Student: A histidine stands out in this site, on a loop beside a phenylalanine. It belongs to a 3-hydroxyacyl-ACP dehydratase from Bacteroidota.

The target is: MLLNDLYTIDKIIPRDTGNTILVEIRLNPDHDIFKGHFPGDPVLPGVCIIQILKEIVSRQMRMDLLIDKIISARFLSIIDPGADTVINFDLELESGTKDTHILCNASIYSGTKVFCRYKGTFKLLQK

Our 65-residue starting minibinder is: DLEKLMDENPYKVDSPFSDMYIAEFETEDGDRVLLEIHRGKNGTYYNLLIEKDDKLYYRRYKEPR

Predicted complex (target, then binder):
Amino acid sequence: MLLNDLYTIDKIIPRDTGNTILVEIRLNPDHDIFKGHFPGDPVLPGVCIIQILKEIVSRQMRMDLLIDKIISARFLSIIDPGADTVINFDLELESGTKDTHILCNASIYSGTKVFCRYKGTFKLLQK
Amino acid sequence: DLEKLMDENPYKVDSPFSDMYIAEFETEDGDRVLLEIHRGKNGTYYNLLIEKDDKLYYRRYKEPR
């Protein structure tokens, strides 16, 4: 898990609807990933954004998850871990107790700066 | 190999910086891989998160010059 290595979770705020959760994370700008991506110009890789999203949804749903389908994903701005250290994951999650799939709508932002918008499904990892 | 992964349904995502793709797959050894592919005018590069024995490893790979 990238949790407690690349980032920590500062806050989890459920919304009144119960389908919407605001999760505030804090990046570790000194992480070795940023030395390689990119030297002198750190940028959070998209693969890390997707992995963080999957880890957050997995924790909230108590499910080991795989990407099922990416309906749309838009990377709108780069994340500089030094300037954009605290990041909000604003999630809308939809599931049923009989369903092995989770629909996820996510906005990933800091203040008014939007880094990513994601819509897709996750599915239960079957061992 | 990249060409094989492209045939196995990577998901294209929108980015203003490059042609970007995301894929998730399992290797023959049972390792789980989350792959990010960037294709741009200066070549192709890859970011990988590899899960081995419940640990995640980050790897970056660039096409050789």

Tutor: That is target H37, next to F38. The site also spans a helix beginning at G46 and strands carrying I67, I70 and F75. Every structure and outcome here is a model's prediction, untested by experiment. Each variant is compared with the template, the best binder so far.

Student: Binder loop residue Y11 lies against target K69 and I70 and hydrogen-bonds to D68's backbone. What does Y11A do?

Tutor: The modelled interaction holds steady. Alanine keeps only target I70, so tyrosine's other contacts seem dispensable.

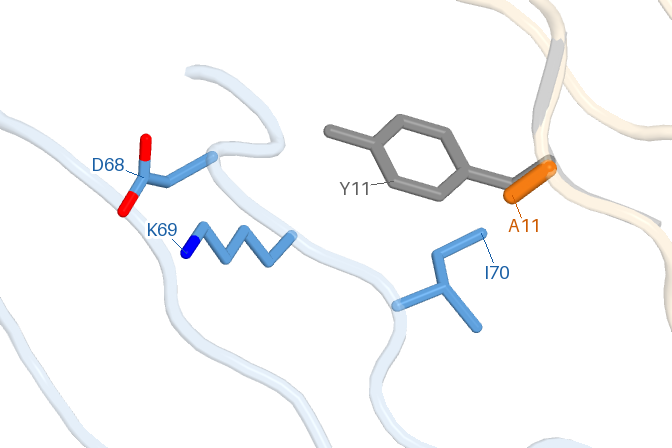
Y11A beside target D68, K69 and I70, with the old side chain gray, the new orange and target residues blue. Only one of the repeated predictions is pictured each time, with dashes for its possible hydrogen bonds; the text follows the consensus of the predictions, so the two can differ.

Student: On the binder's first strand, I22 also touches target I70. What about I22T?

Tutor: The modelled interface deteriorates. Threonine meets target I50 instead, and a smaller, polar side chain probably covers this hydrophobic patch less well.

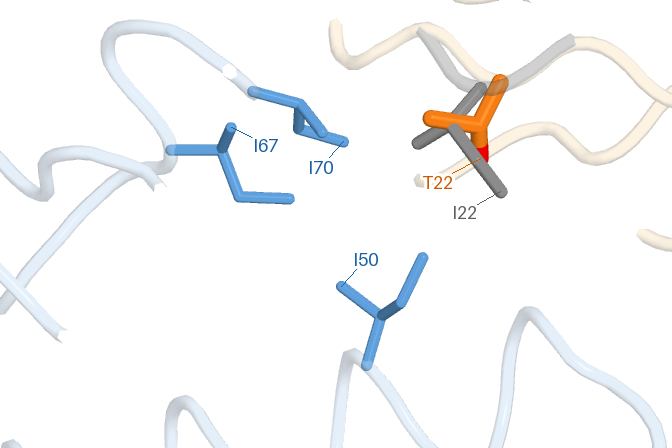
I22T with target I50, I67 and I70.

Student: And G40K with Y58H? Binder G40, in a loop, makes no lasting contact; Y58, on the fourth strand, rests against target I33 and P45.

Tutor: Expected affinity barely moves. Lysine finds no partner, while histidine keeps target I33 and trades P45 for H37, perhaps an even exchange.

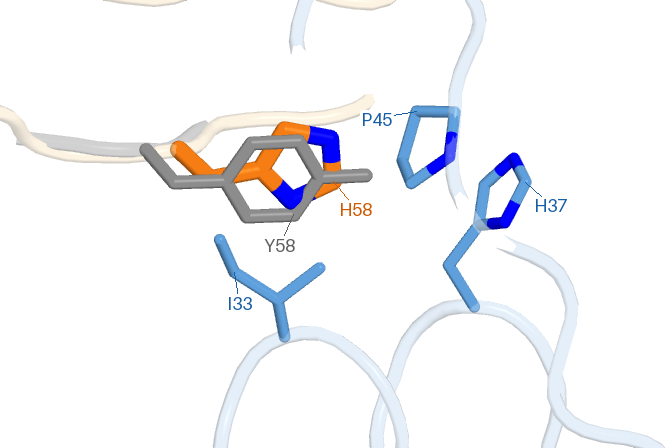
Y58H with target I33, H37 and P45.

Student: Binder L34, on the second strand, covers target V47, I50 and Q51. L49, on the third, covers target L2, V47, C48 and Q51. Suppose we combine L34I and L49P?

Tutor: The modelled interaction gets far weaker, and no reliable binding arrangement emerges. Proline lacks the backbone NH used in strand pairing and may disrupt the sheet, but neither mutation is isolated.

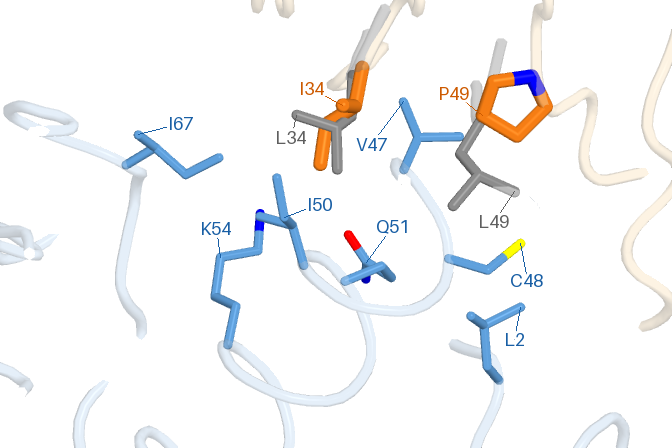
L34I and L49P with target L2, V47, C48, I50, Q51, K54 and I67.

Student: Would Y11S matter, given that tyrosine's contacts with target D68, K69 and I70?

Tutor: The modelled interface is essentially unchanged. Serine, like alanine, retains just target I70, which apparently suffices.

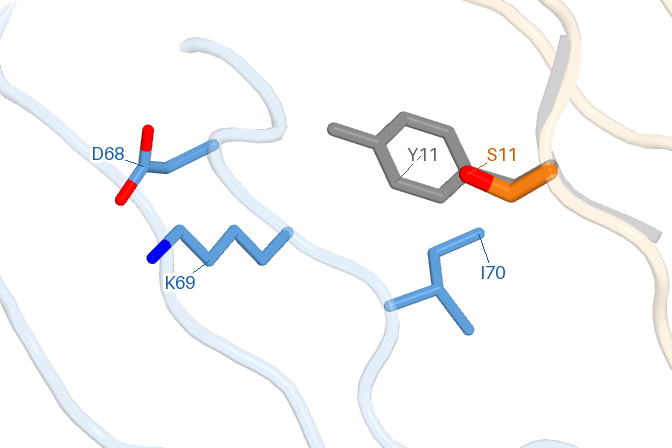
Y11S with target D68, K69 and I70.

Student: What if L34Q replaces the leucine lying over target V47, I50 and Q51?

Tutor: That is expected to reduce affinity. Glutamine hydrogen-bonds to target Q51 and touches I67, but leaves V47 and I50. The polar bond probably cannot repay the lost hydrophobic packing.

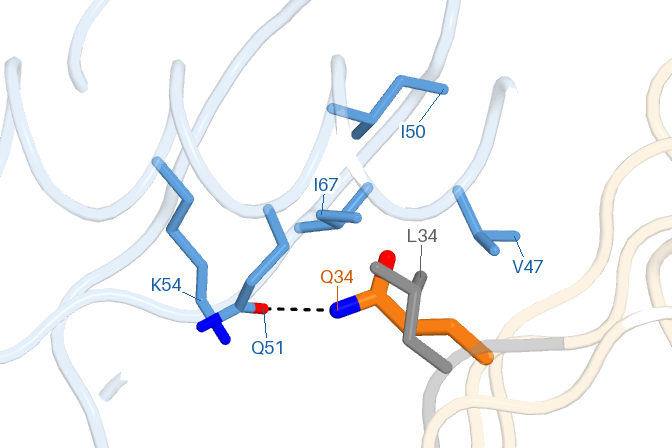
L34Q with target V47, I50, Q51, K54 and I67.

Student: How about Y11G with P16S? Binder Y11 sits against target D68 through I70, while loop residue P16 only grazes target F75 and L76.

Tutor: The modelled interaction gets weaker. Serine gains a backbone hydrogen bond with target F75, but glycine loses even the I70 contact. Introducing glycine and removing proline could each loosen the loop, so the cause stays ambiguous.

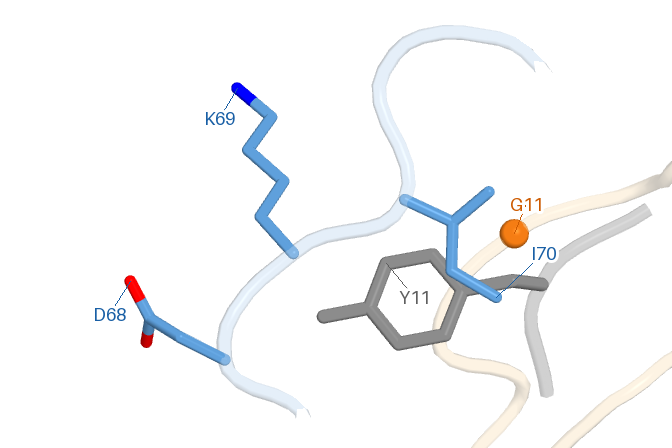
Y11G with target D68, K69 and I70.

Student: L56, on the binder's fourth strand, touches target M1, L2 and Q51. What happens with L56F?

Tutor: Little changes in predicted affinity. Phenylalanine meets the same residues, suggesting room for a ring but no reward for it.

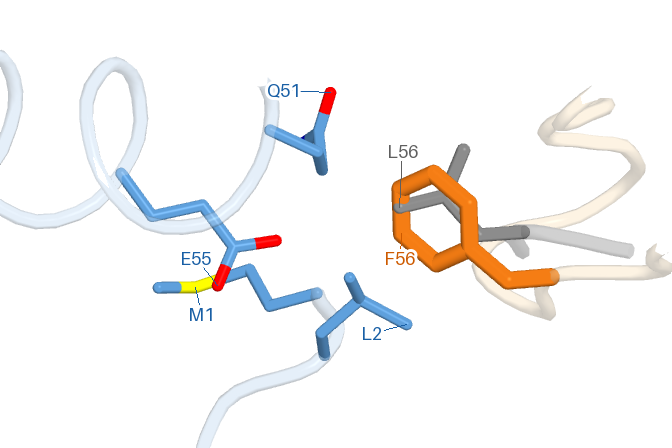
L56F with target M1, L2, Q51 and E55.

Student: Binder loop residue D14 forms a salt bridge with target R74 and backbone hydrogen bonds with A73 and F75. What does reversing its charge with D14K do?

Tutor: The modelled interaction stays much the same. The bridge disappears, but lysine still lies along target R74 and keeps the backbone bonds, which probably matter more than charge.

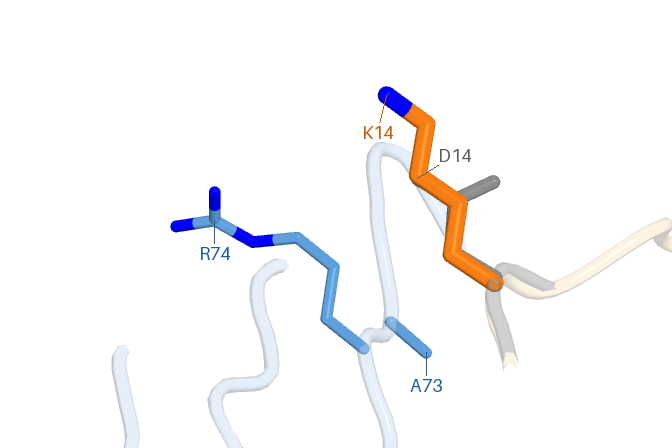
D14K with target A73 and R74.

Student: Nearby, binder F17 leans on target I78. And F17T?

Tutor: The modelled interface neither improves nor deteriorates appreciably. Threonine makes no persistent contact, so that packing appears peripheral.

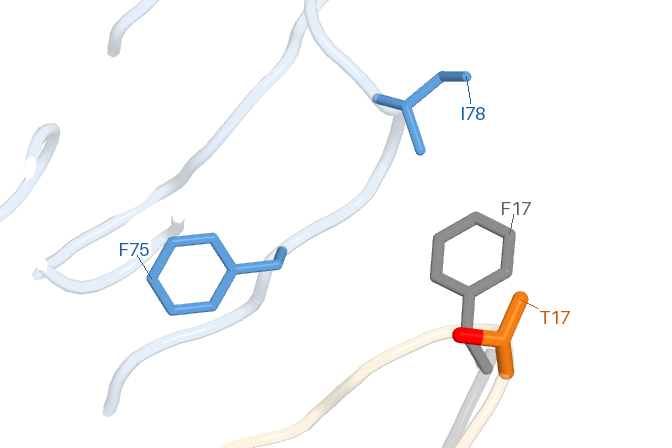
F17T with target F75 and I78.

Student: Take Y11W with R60F. Binder Y11 contacts target D68 through I70; R60, on the fourth strand, hydrogen-bonds to the backbone of target G36.

Tutor: Together they are expected to enhance affinity, and this variant replaces the starting design as template. Tryptophan spreads over target I67, K69 and I70, while phenylalanine settles against H37 and F38. Both earlier hydrogen bonds go. Broader aromatic packing plausibly outweighs them, though neither mutation can be credited separately.

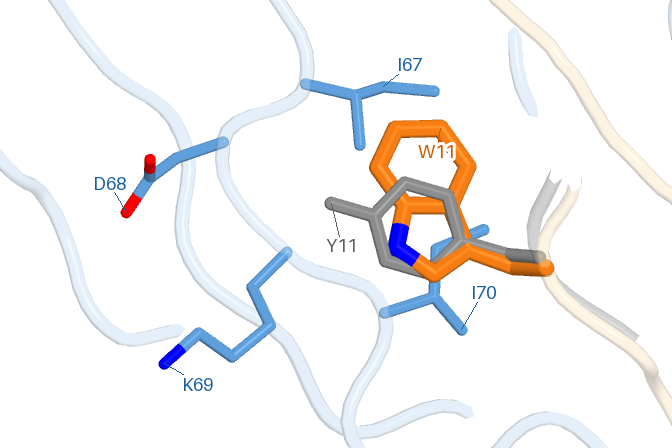
Y11W with target I67, D68, K69 and I70.

Student: Binder L56 still touches target M1, L2 and Q51. How does L56I fare?

Tutor: No real shift in affinity is expected. Isoleucine keeps those partners, again suggesting tolerance for different hydrophobic shapes.

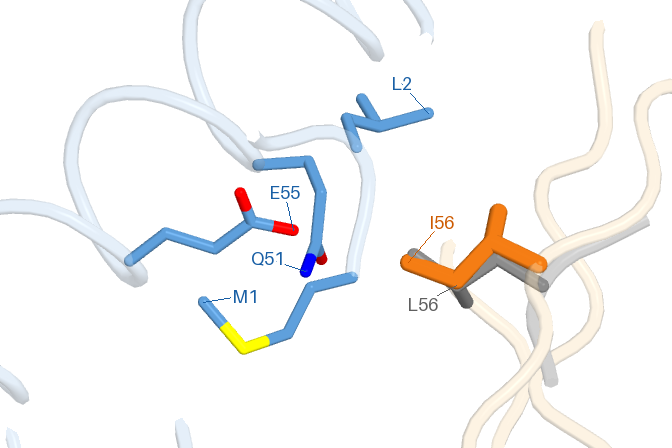
L56I with target M1, L2, Q51 and E55.

Student: What about D14Y, replacing the aspartate that bridges to target R74 and pairs with the A73 and F75 backbone?

Tutor: The modelled interaction gets stronger, so Y14 joins the template. Tyrosine preserves the backbone bonds, lies against target R74 and also reaches L76. That extra coverage, which lysine lacks, likely explains the gain despite the lost bridge.

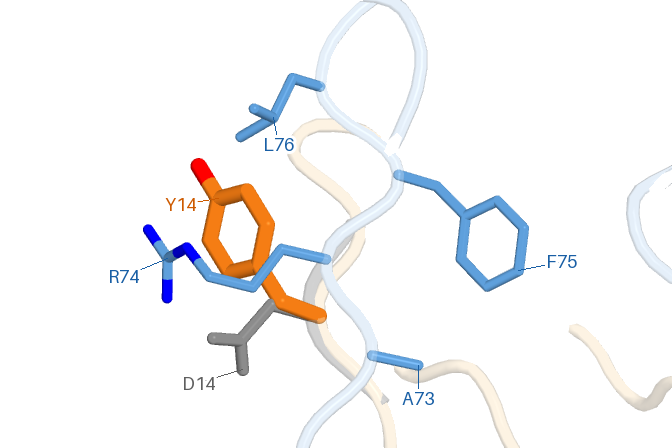
D14Y with target A73, R74, F75 and L76.

Student: E36, on the binder's second strand, nestles against target G46 and V47 and hydrogen-bonds to their backbone. What follows from E36H?

Tutor: The modelled interface deteriorates sharply. Histidine still touches both residues but loses the hydrogen bonds. Free backbone NH groups at a helix's start suit a carboxylate, and histidine is probably a poor substitute.

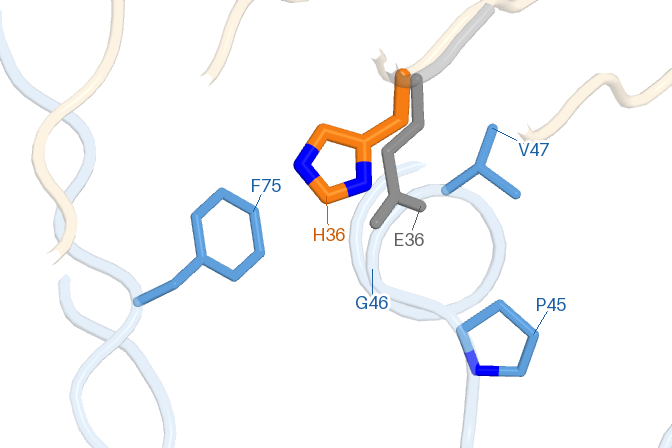
E36H with target P45, G46, V47 and F75.

Student: E24, on the binder's first strand, forms a salt bridge with target K54, touches I67 and hydrogen-bonds to its backbone. What about E24I?

Tutor: The modelled interface improves, and I24 enters the template. Isoleucine keeps only the packing against target I67. Binder L34 now reaches that residue too, and binder W11 hydrogen-bonds to target I70's backbone. A continuous hydrophobic cluster seems worth more here than glutamate's polar bonds.

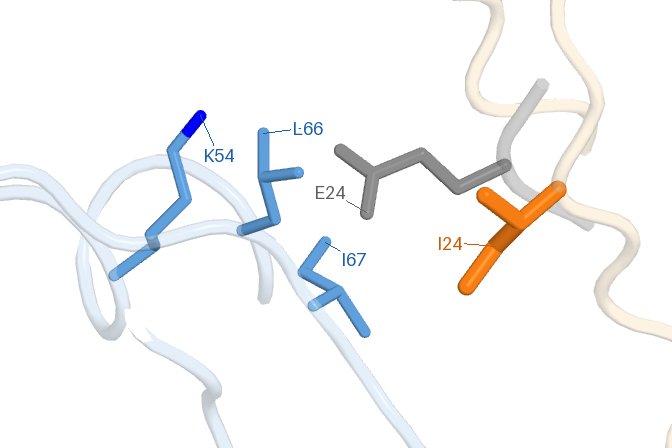
E24I with target K54, L66 and I67.

Student: And Y58H alone, where the tyrosine rests against target I33 and P45?

Tutor: This is expected to reduce affinity. Histidine holds only target I33, losing P45 without the H37 contact seen alongside G40K. That may explain the different outcome, although the template has also changed.

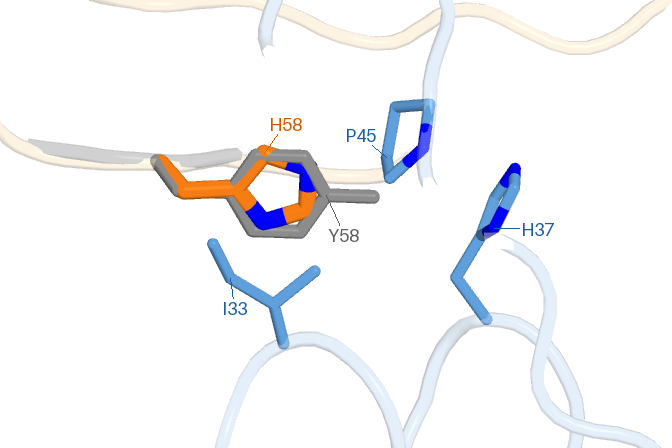
Y58H with target I33, H37 and P45.

Student: Which design comes out best overall?

Tutor: The one carrying Y11W, D14Y, E24I and R60F. Its modelled interaction is far stronger than the starting design's, and its interface is confidently predicted.

Its sequence is: DLEKLMDENPWKVYSPFSDMYIAIFETEDGDRVLLEIHRGKNGTYYNLLIEKDDKLYYRFYKEPR

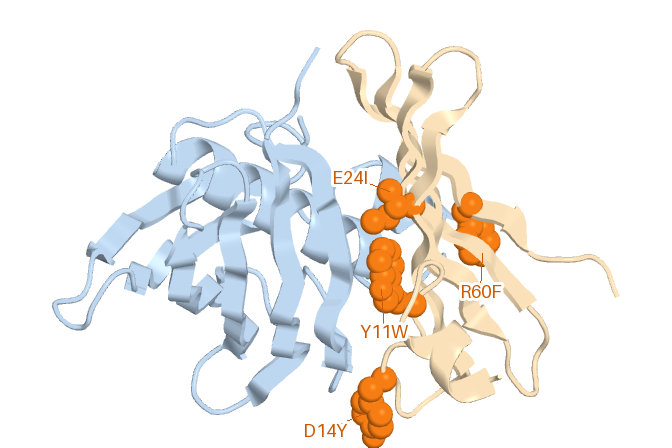
The final complex, with the target pale blue, the binder pale orange and side chains differing from the start as orange spheres.

Student: So what does this target want from a binder?

Tutor: The predictions favor a carboxylate at binder position 36, facing the backbone of target G46 and V47, amid hydrophobic packing. Binder I22, I24 and L34 together cover target V47, I50, I67 and I70, with binder L49 also against the helix.

Aromatics are favored around that core: binder Y14 along target R74 and L76, with its backbone pairing intact; binder Y58 against target I33 and P45; and, judged only as a pair, binder W11 near target I70 and F60 against target H37 and F38. Binder position 56 accepts varied hydrophobic side chains, while 17 and the salt bridges to target K54 and R74 appear dispensable.

The predictions argue against polar replacements at binder 22 or 34 and histidine at 36 or, in the final design, 58. They also disfavor the Y11G and P16S pair, and especially L34I with a mid-strand proline at 49.